The target is the sporulation lipoprotein YhcN/YlaJ from Bacillaceae, possibly a single domain of the full protein. The site is a mixed surface of helices, strands and loops, rich in charged side chains, and the binder is a helical minibinder of 73 residues.

Target sequence: MLIGCGTDTGQGTSDNPNNVELTKISTQRKDTDQQLANKAKDILKKKESVSGVNAVNTSKKLVIAVDVPQHERFKMAETRKKLRKEMKKKFSQVDVELSTDQKIILELEKLEEKLQKGSIKKKDLEKQVEDIIKLSKEQT

Starting binder: QSVDSLSRPQFEFYYYYQTGQLRRLVRRALRRGASEAELERILEEFRRRARAAGLPTEFLTPRMFRRMVRQLQ

The predicted pose of the binder on its target:
């Protein structure tokens, strides 16, 4: 099949059945730039098993949380593993963490809001990202 | 109750328990043709009741709710 088929770029709309809502972060602070997180959101919104995406990056880390629809939870571990592997490959320049945990989704939502308001500095962003990563690795 | 004081399994329990109840209310409202304003009132009342019962409400956000409504339409 031909690579470069124009089906994705020529229409401007997505047929993703989950109708994913994205919040892209544009910040006036150069030292908290979110281009990597926004790119990850764009990739993940096209996945059929994804109903929502939250993501934040620092210069060294990219933390992602994916909301998996309830009717697909029976394969959540497989989906998480597959998406984590793909994101680590596509963003090999940073340390990637990917979670499907609703608590991590909530924490990233709070952090995204701070970034959007411009109310967080680079050092505080790095600390909060590390705290979220530690939380994501907590024993269930 | 603050979600920060909950373990991750406790958070997941309350999250799915409460959002499951809310989902039932939203589904019924959508079948009746509820307006956006009516749906917003459903969320607000649900949050109020949960808070009065001492349940965590921090994850009952407008964004979570919009995702729920879209999934049910």
């Amino acid at each position: 099949m031909l690579i470069g088929c124009g089906t994705d770029t020529g229409q401007g709309t997505s047929d993703n059945p989950n109708n994913v809502e994205l919040t892209k972060i544009s910040t006036q602070r150069k030292d908290t730039d979110q281009q990597l997180a926004n790119k990850a959101k764009d990739i993940l919104k096209k996945k059929e098993s994804v109903s929502g995406v939250n993501a934040v990056n620092t210069s060294k880390k990219l933390v992602i949380a994916v909301d998996v629809p309830q009717h697909e939870r029976f394969k959540m571990a497989e989906t998480r593993k597959k998406l984590r592997k793909e994101m680590k490959k596509k963003f090999s320049q940073v340390d990637v963490e990917l979670s499907t945990d609703q608590k991590i989704i909530l924490e990233l939502e709070k952090l995204e809001e701070k970034l959007q308001k411009g109310s967080i500095k680079k050092k505080d962003l790095e600390k909060q990202v590390e705290d979220i990563i530690k939380l994501s690795k907590e024993q269930t | 109750q603050s979600v920060d004081s909950l373990s991750r399994p406790q958070f997941e329990f309350y999250y799915y328990y409460q959002t499951g109840q809310l989902r039932r209310l939203v589904r019924r409202a959508l079948r009746r043709g509820a307006s956006e304003a009516e749906l917003e009132r459903i969320l607000e009342e649900f949050r109020r009741r949960a808070r009065a019962a001492g349940l965590p409400t921090e994850f009952l956000t407008p964004r979570m709710f919009r995702r729920m409504v879209r999934q049910l339409q």

At the start, binder helix 1 faces target R73, D101 to L106 and the C-terminal tail. Helix 3 faces target S51 to N54, D67 and nearby glutamates. All structures and effects described here are computational predictions of the interface, not measurements. Each trial edits the parent, the best design up to that point.

## Trial 1

R8G/F11L ranks far lower than the parent, with no reliable pose. In helix 1, R8 forms a salt bridge with target D101 and hydrogen bonds to the backbone of L135 and E138, while F11 lies against Q102, K103 and L106. Glycine removes the first side chain and leucine shrinks the second, so either could be responsible.

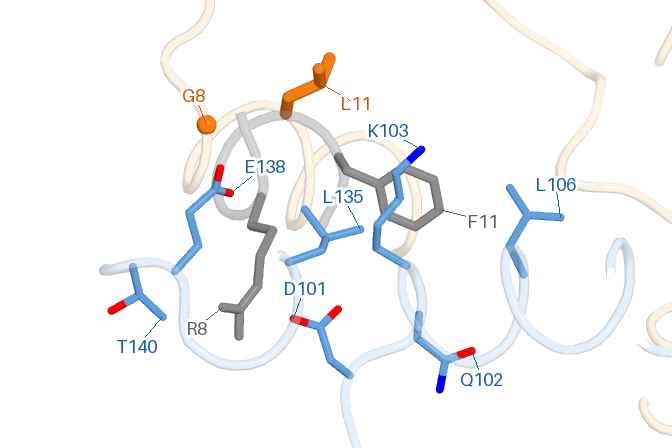
R8G/F11L laid onto the parent's pose near target D101, L106 and L135, with old side chains gray, new ones orange and target residues blue. The close-ups each come from a single predicted structure, whose polar contacts are dashed; the text follows the consensus of the predictions, so the two can differ.

## Trial 2

V3Q/F11Y underperforms in silico. Tyrosine keeps the ring against target K103 and L106 but loses Q102, and Q3 gives up valine's marginal contact. Target K103 also switches its salt bridge from binder D4 to E58. The added hydroxyl may fit poorly, though its effect is not isolated.

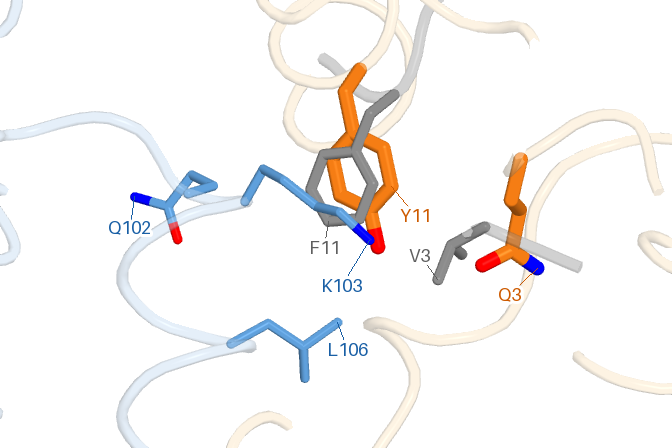
V3Q/F11Y beside target Q102, K103 and L106.

## Trial 3

T19S/E58D is predicted to be severely damaging, leaving the binder's placement uncertain. T19 in helix 1 has no stable target contact, and the loop residue E58 only grazes target L106. These contacts do not explain so large an effect.

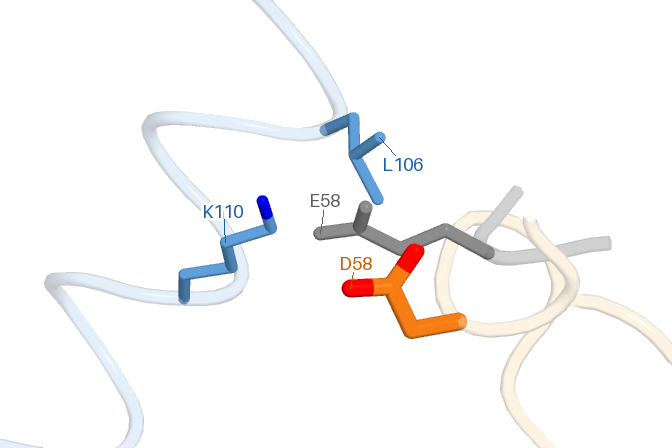
E58D overlaid on the parent's pose near target L106 and K110.

## Trial 4

E12Y/R70E ranks lower. In helix 1, tyrosine replaces a carboxylate close to target D101 and hydrogen bonds to that residue. In helix 3, however, E70 brings a negative charge near target E21. Binder P9 and Y16 also lose packing, so these costs may outweigh the new bond.

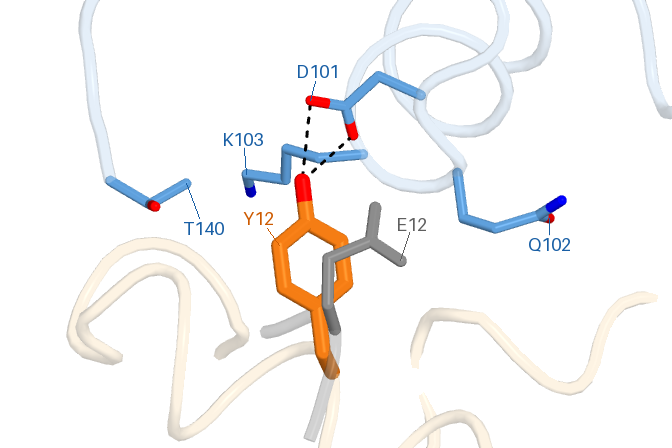
E12Y with target D101, Q102, K103 and T140.

## Trial 5

Y16F/R63D/R67Q/Q71L is predicted to be strongly deleterious, and no dependable pose emerges. The edits remove the hydroxyl of Y16, which hydrogen bonds to target R73, and the amide that Q71 offers to S51. They also remove the arginines that pair with target E112, D67 and E109. Turning this face of helix 3 more negative opposite acidic residues is a plausible cause.

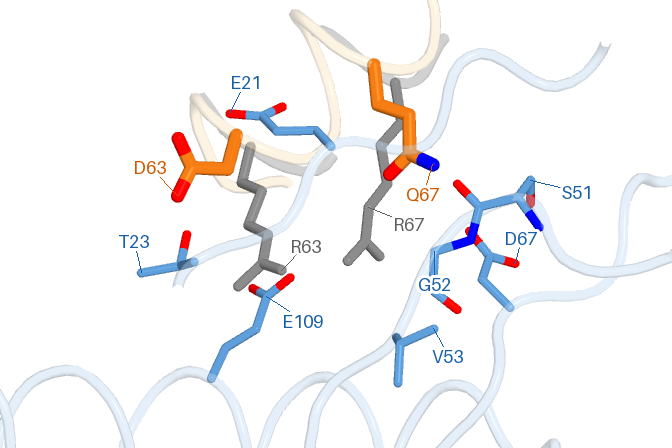
R63D and R67Q placed on the parent's pose near target E21, V53, D67 and E109.

## Trial 6

Y16E/R67K outperforms the parent in silico and replaces it. E16 trades tyrosine's packing and hydrogen bond for a salt bridge with target R73. K67 keeps the salt bridge to target D67 but gives up G52, N54 and E109, while binder R63 gains hydrogen bonds to T23 and the E21 backbone. The new charge pair with R73 is a likely contributor, although the edits are not separated.

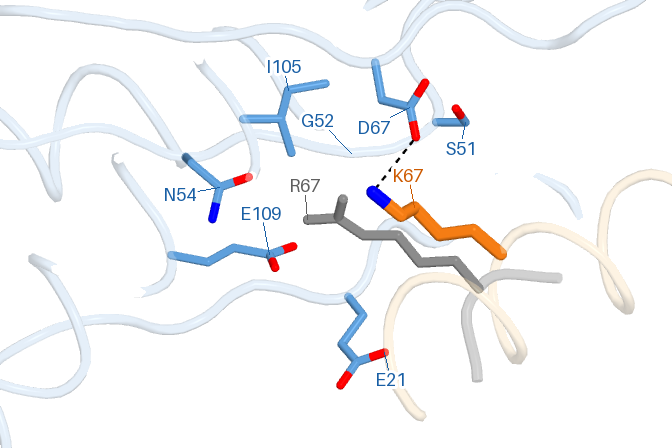
R67K among target G52, N54, D67 and E109.

## Trial 7

Although both charges are preserved, D4E/R70K ranks lower. In the N-terminal loop, the longer E4 loses the salt bridge to target K103. K70 exchanges the parent's salt bridge with target E21 for a hydrogen bond to the N19 backbone. Side-chain reach and shape appear to matter as well as charge.

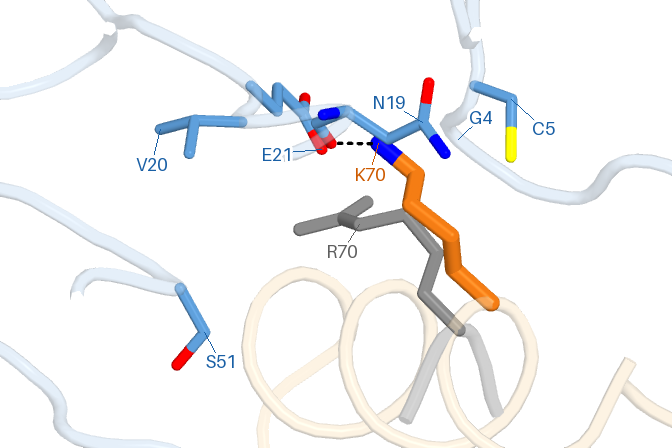
R70K near target N19, V20 and E21.

## Trial 8

K67Q/Q71D is predicted to be deleterious. Neutral Q67 rests against target S51 and no longer pairs with D67. The shorter D71 loses the hydrogen bond to S51 and only skims P69 and Q70. Helix 3 thus gives up polar contacts that probably help seat it.

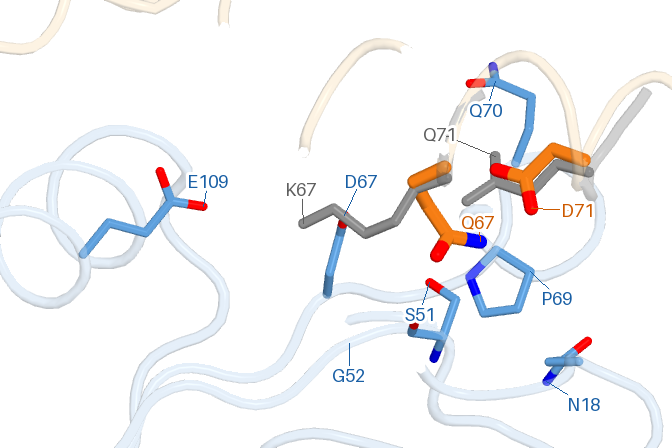
K67Q/Q71D facing target S51, D67, P69 and Q70.

## Trial 9

R8E/F11V/E16Q/E58D underperforms by a wide margin, with no trustworthy placement. Position 8 reverses the charge that pairs with target D101, valine removes the ring against L106, and Q16 cannot form a salt bridge with R73. D58 shortens a side chain that, in this parent, pairs with target K110. Any of these could contribute.

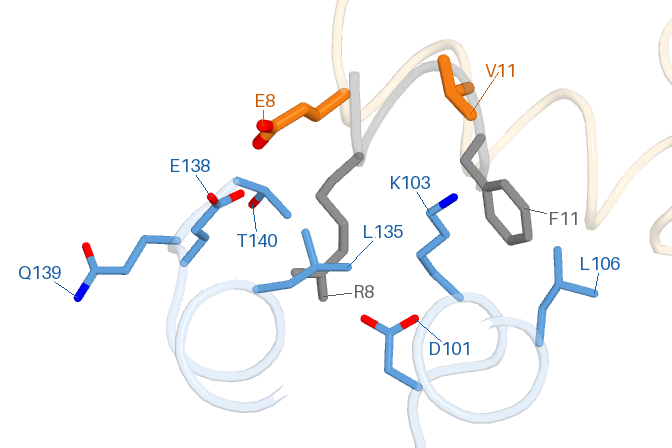
R8E and F11V superimposed on the parent's pose near target D101, K103, L106 and L135.

## Trial 10

Q18L/K67R is predicted to be neutral, and the parent stays. Position 18 in helix 1 has no lasting target contact either way. R67 lies against target S51, G52 and D67 without lysine's salt bridge. Binder T61 gains a hydrogen bond to E109, while R63 loses one to the E21 backbone, so gains and losses seem to balance.

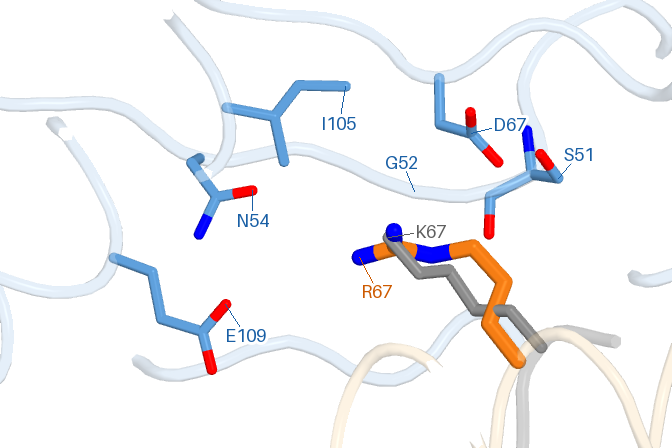
K67R beside target S51, G52 and D67.

## Trial 11

E12A/E16D/R23K/R63Q ranks far lower, and the pose becomes unreliable. E12 has no stable contact in the parent, but E16 pairs with target R73, binder R23 hydrogen bonds to Q70, and R63 bonds to T23 and the backbone of E21 and V53. Shorter replacements may fall short of these partners, but no single cause can be assigned.

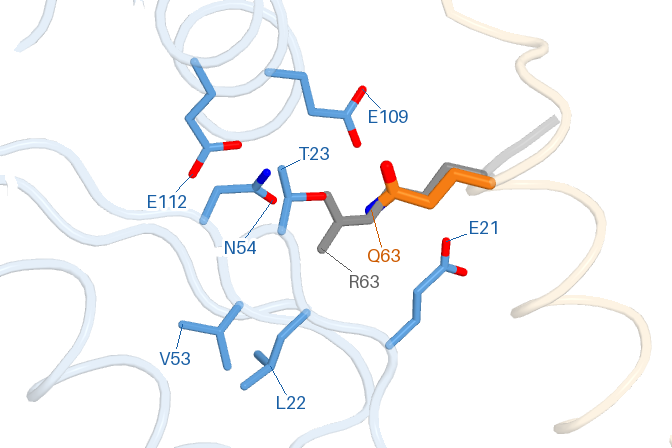
R63Q laid onto the parent's pose near target E21, T23, V53 and E112.

## Trial 12

E16Y/L39R/T61S/V69I is predicted to be damaging. The restored tyrosine contacts target R73 and Q102 at the cost of the salt bridge, and binder R63 loses its backbone hydrogen bonds. Positions 39 and 69 make no regular target contact, and S61 loses a faint one with E109. Together with trial 6, this suggests that glutamate suits position 16 better than tyrosine.

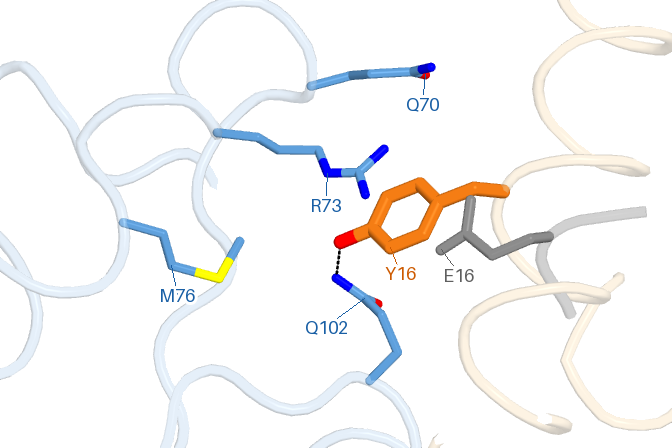
E16Y next to target R73 and Q102.

## Trial 13

D4E/R23K/R66A/K67S underperforms badly in silico. A66 and S67 lose the salt bridges from helix 3 to target E21 and D67. E4 pairs with target K110 instead of K103, while K23 retains the hydrogen bond to Q70. The loss of positive charge on helix 3 is a reasonable suspect.

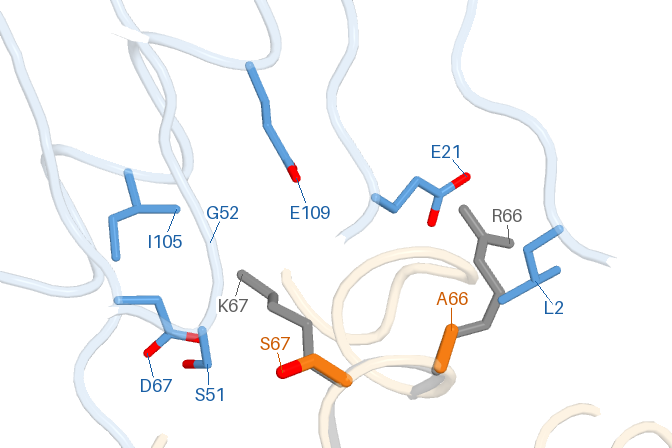
R66A and K67S opposite target E21, S51 and D67.

## Trial 14

For E58D/F59D the prediction is strongly deleterious, without a credible pose. In the parent's loop, E58 lies against target L106 and pairs with K110, and F59 brushes L106. Aspartates offer less reach and little nonpolar surface, and losing F59 might also disturb the binder's own fold. E58D has now accompanied a lost pose repeatedly, though never as the only edit.

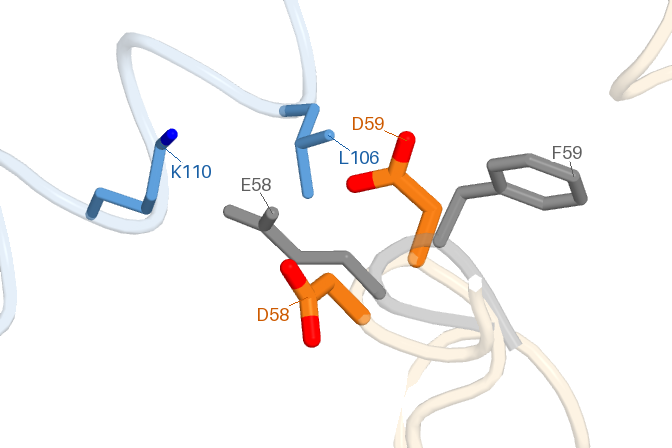
E58D/F59D overlaid on the parent's pose beside target L106 and K110.

## Trial 15

E12Q/Q18L/R51E/K67R is predicted to be beneficial and becomes the parent. R67 gives up the salt bridge to target D67, resting on G52 and hydrogen bonding to N54, while binder T61 engages E109. Q18L/K67R was neutral in trial 10, which points to E12Q, R51E in helix 2, or both. Neither has a stable target contact, so the reason is unclear, though Q12 may ease repulsion from target D101.

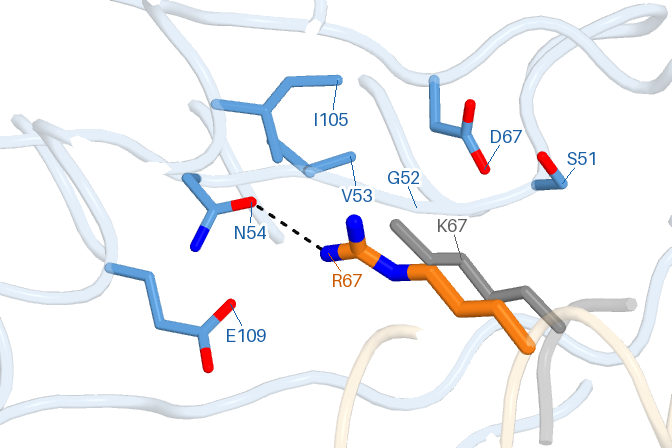
K67R with target G52, N54 and D67.

## Trial 16

R63M/R70A ranks higher and is carried forward. M63 gives up arginine's hydrogen bonds and its salt bridge to target E112, and instead lies against N54 and E109. A70 drops the salt bridge to target E21, while binder R67 gains a hydrogen bond to the V53 backbone. Fewer bulky, charged neighbours may let R67 settle better, but neither edit can take the credit alone.

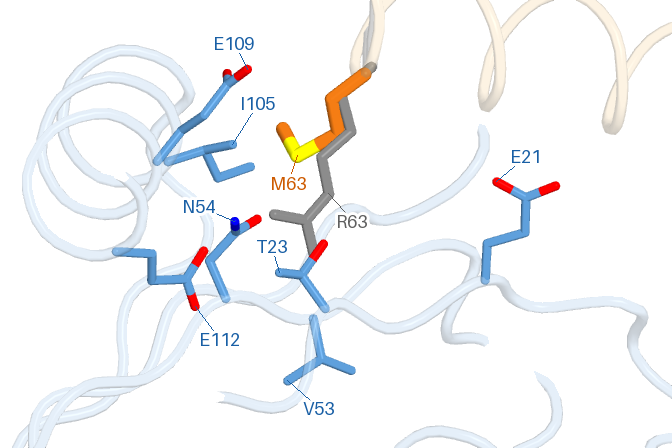
R63M among target N54, E109 and E112.

## Trial 17

Y15E/E16W is predicted to be highly damaging, leaving no well-defined pose. In helix 1, Y15 both rests against target Q102 and hydrogen bonds to it, and E16 pairs with R73. Glutamate cannot supply the ring at position 15, and tryptophan cannot supply the charge at 16.

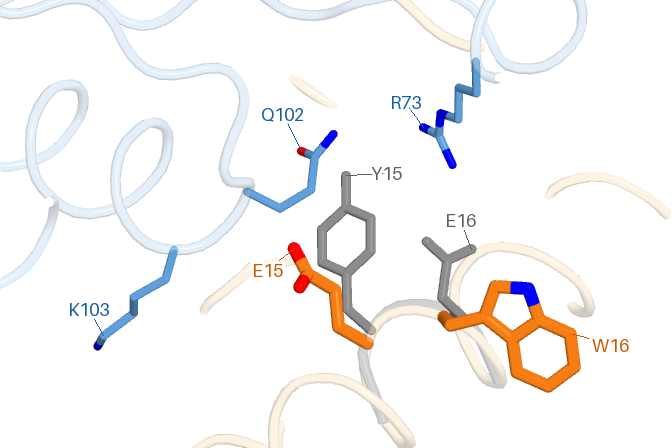
Y15E/E16W placed on the parent's pose near target R73, Q102 and K103.

## Trial 18

F11N/R67Q ranks much lower, and the binder's position is unresolved. Asparagine replaces the ring against target Q102, K103 and L106 with a small polar group. Glutamine replaces the guanidinium that bonds to N54 and the V53 backbone. Both interface helices are probably affected.

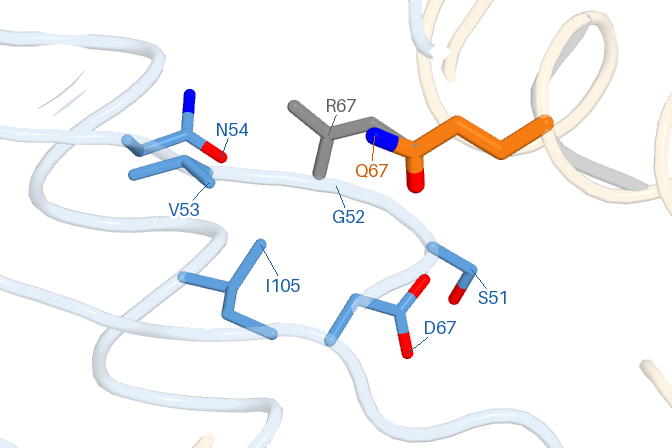
R67Q superimposed on the parent's pose near target G52, V53 and N54.

## Trial 19

D4R/R23Q underperforms substantially. R4 forms a salt bridge with target E107, near which aspartate faced a like charge, but abandons the pairing with K103. Binder R8 loses its packing against D101 and K103 and its bond to the L135 backbone, and Q23 loses the hydrogen bond to target Q70. The new charge pair apparently does not make up for these losses.

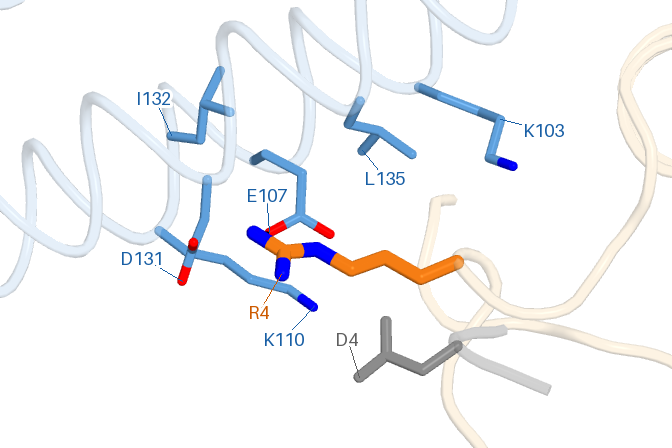
D4R near target K103, E107 and L135.

## The resulting design

The best design comes from trial 16 and differs from the start by E12Q/Y16E/Q18L/R51E/R63M/R70A. It ranks far higher than the start and has a confidently predicted interface.

Final binder: QSVDSLSRPQFQFYYEYLTGQLRRLVRRALRRGASEAELERILEEFRRRAEAAGLPTEFLTPMMFRRMVAQLQ

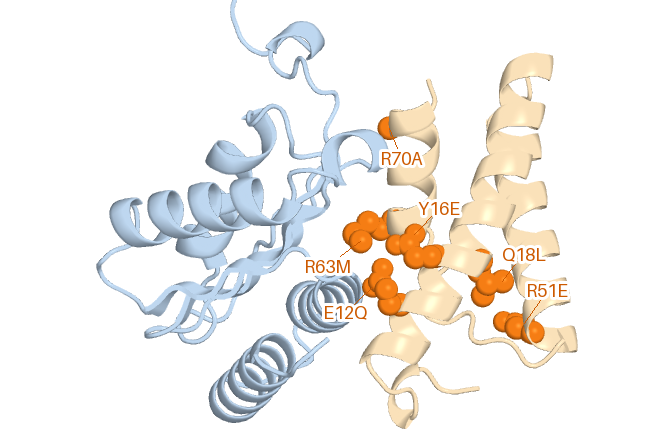
The final complex, with the target pale blue, the binder pale orange and side chains that differ from the start as orange spheres.

## What the target wants

Most of these preferences are inferred from combined edits. On helix 1, the predictions favor arginine at position 8 for target D101 and the L135 backbone, phenylalanine at 11 against Q102, K103 and L106, and tyrosine at 15 for Q102. They also favor glutamate at 16 for target R73 and arginine at 23 for Q70. In the loops, they favor aspartate at 4 for target K103, glutamate at 58 for K110 and threonine at 61 for E109.

On helix 3, the predictions favor arginine at 66 for target E21, a long basic side chain at 67 near G52, N54 and D67, and glutamine at 71 beside S51. Methionine at 63 is favored together with alanine at 70, so not every possible salt bridge is needed.

The predictions argue against replacing R8 or F11, shortening E58, swapping D4 for a longer side chain, making position 67 neutral, or adding acids to the target-facing side of helix 3.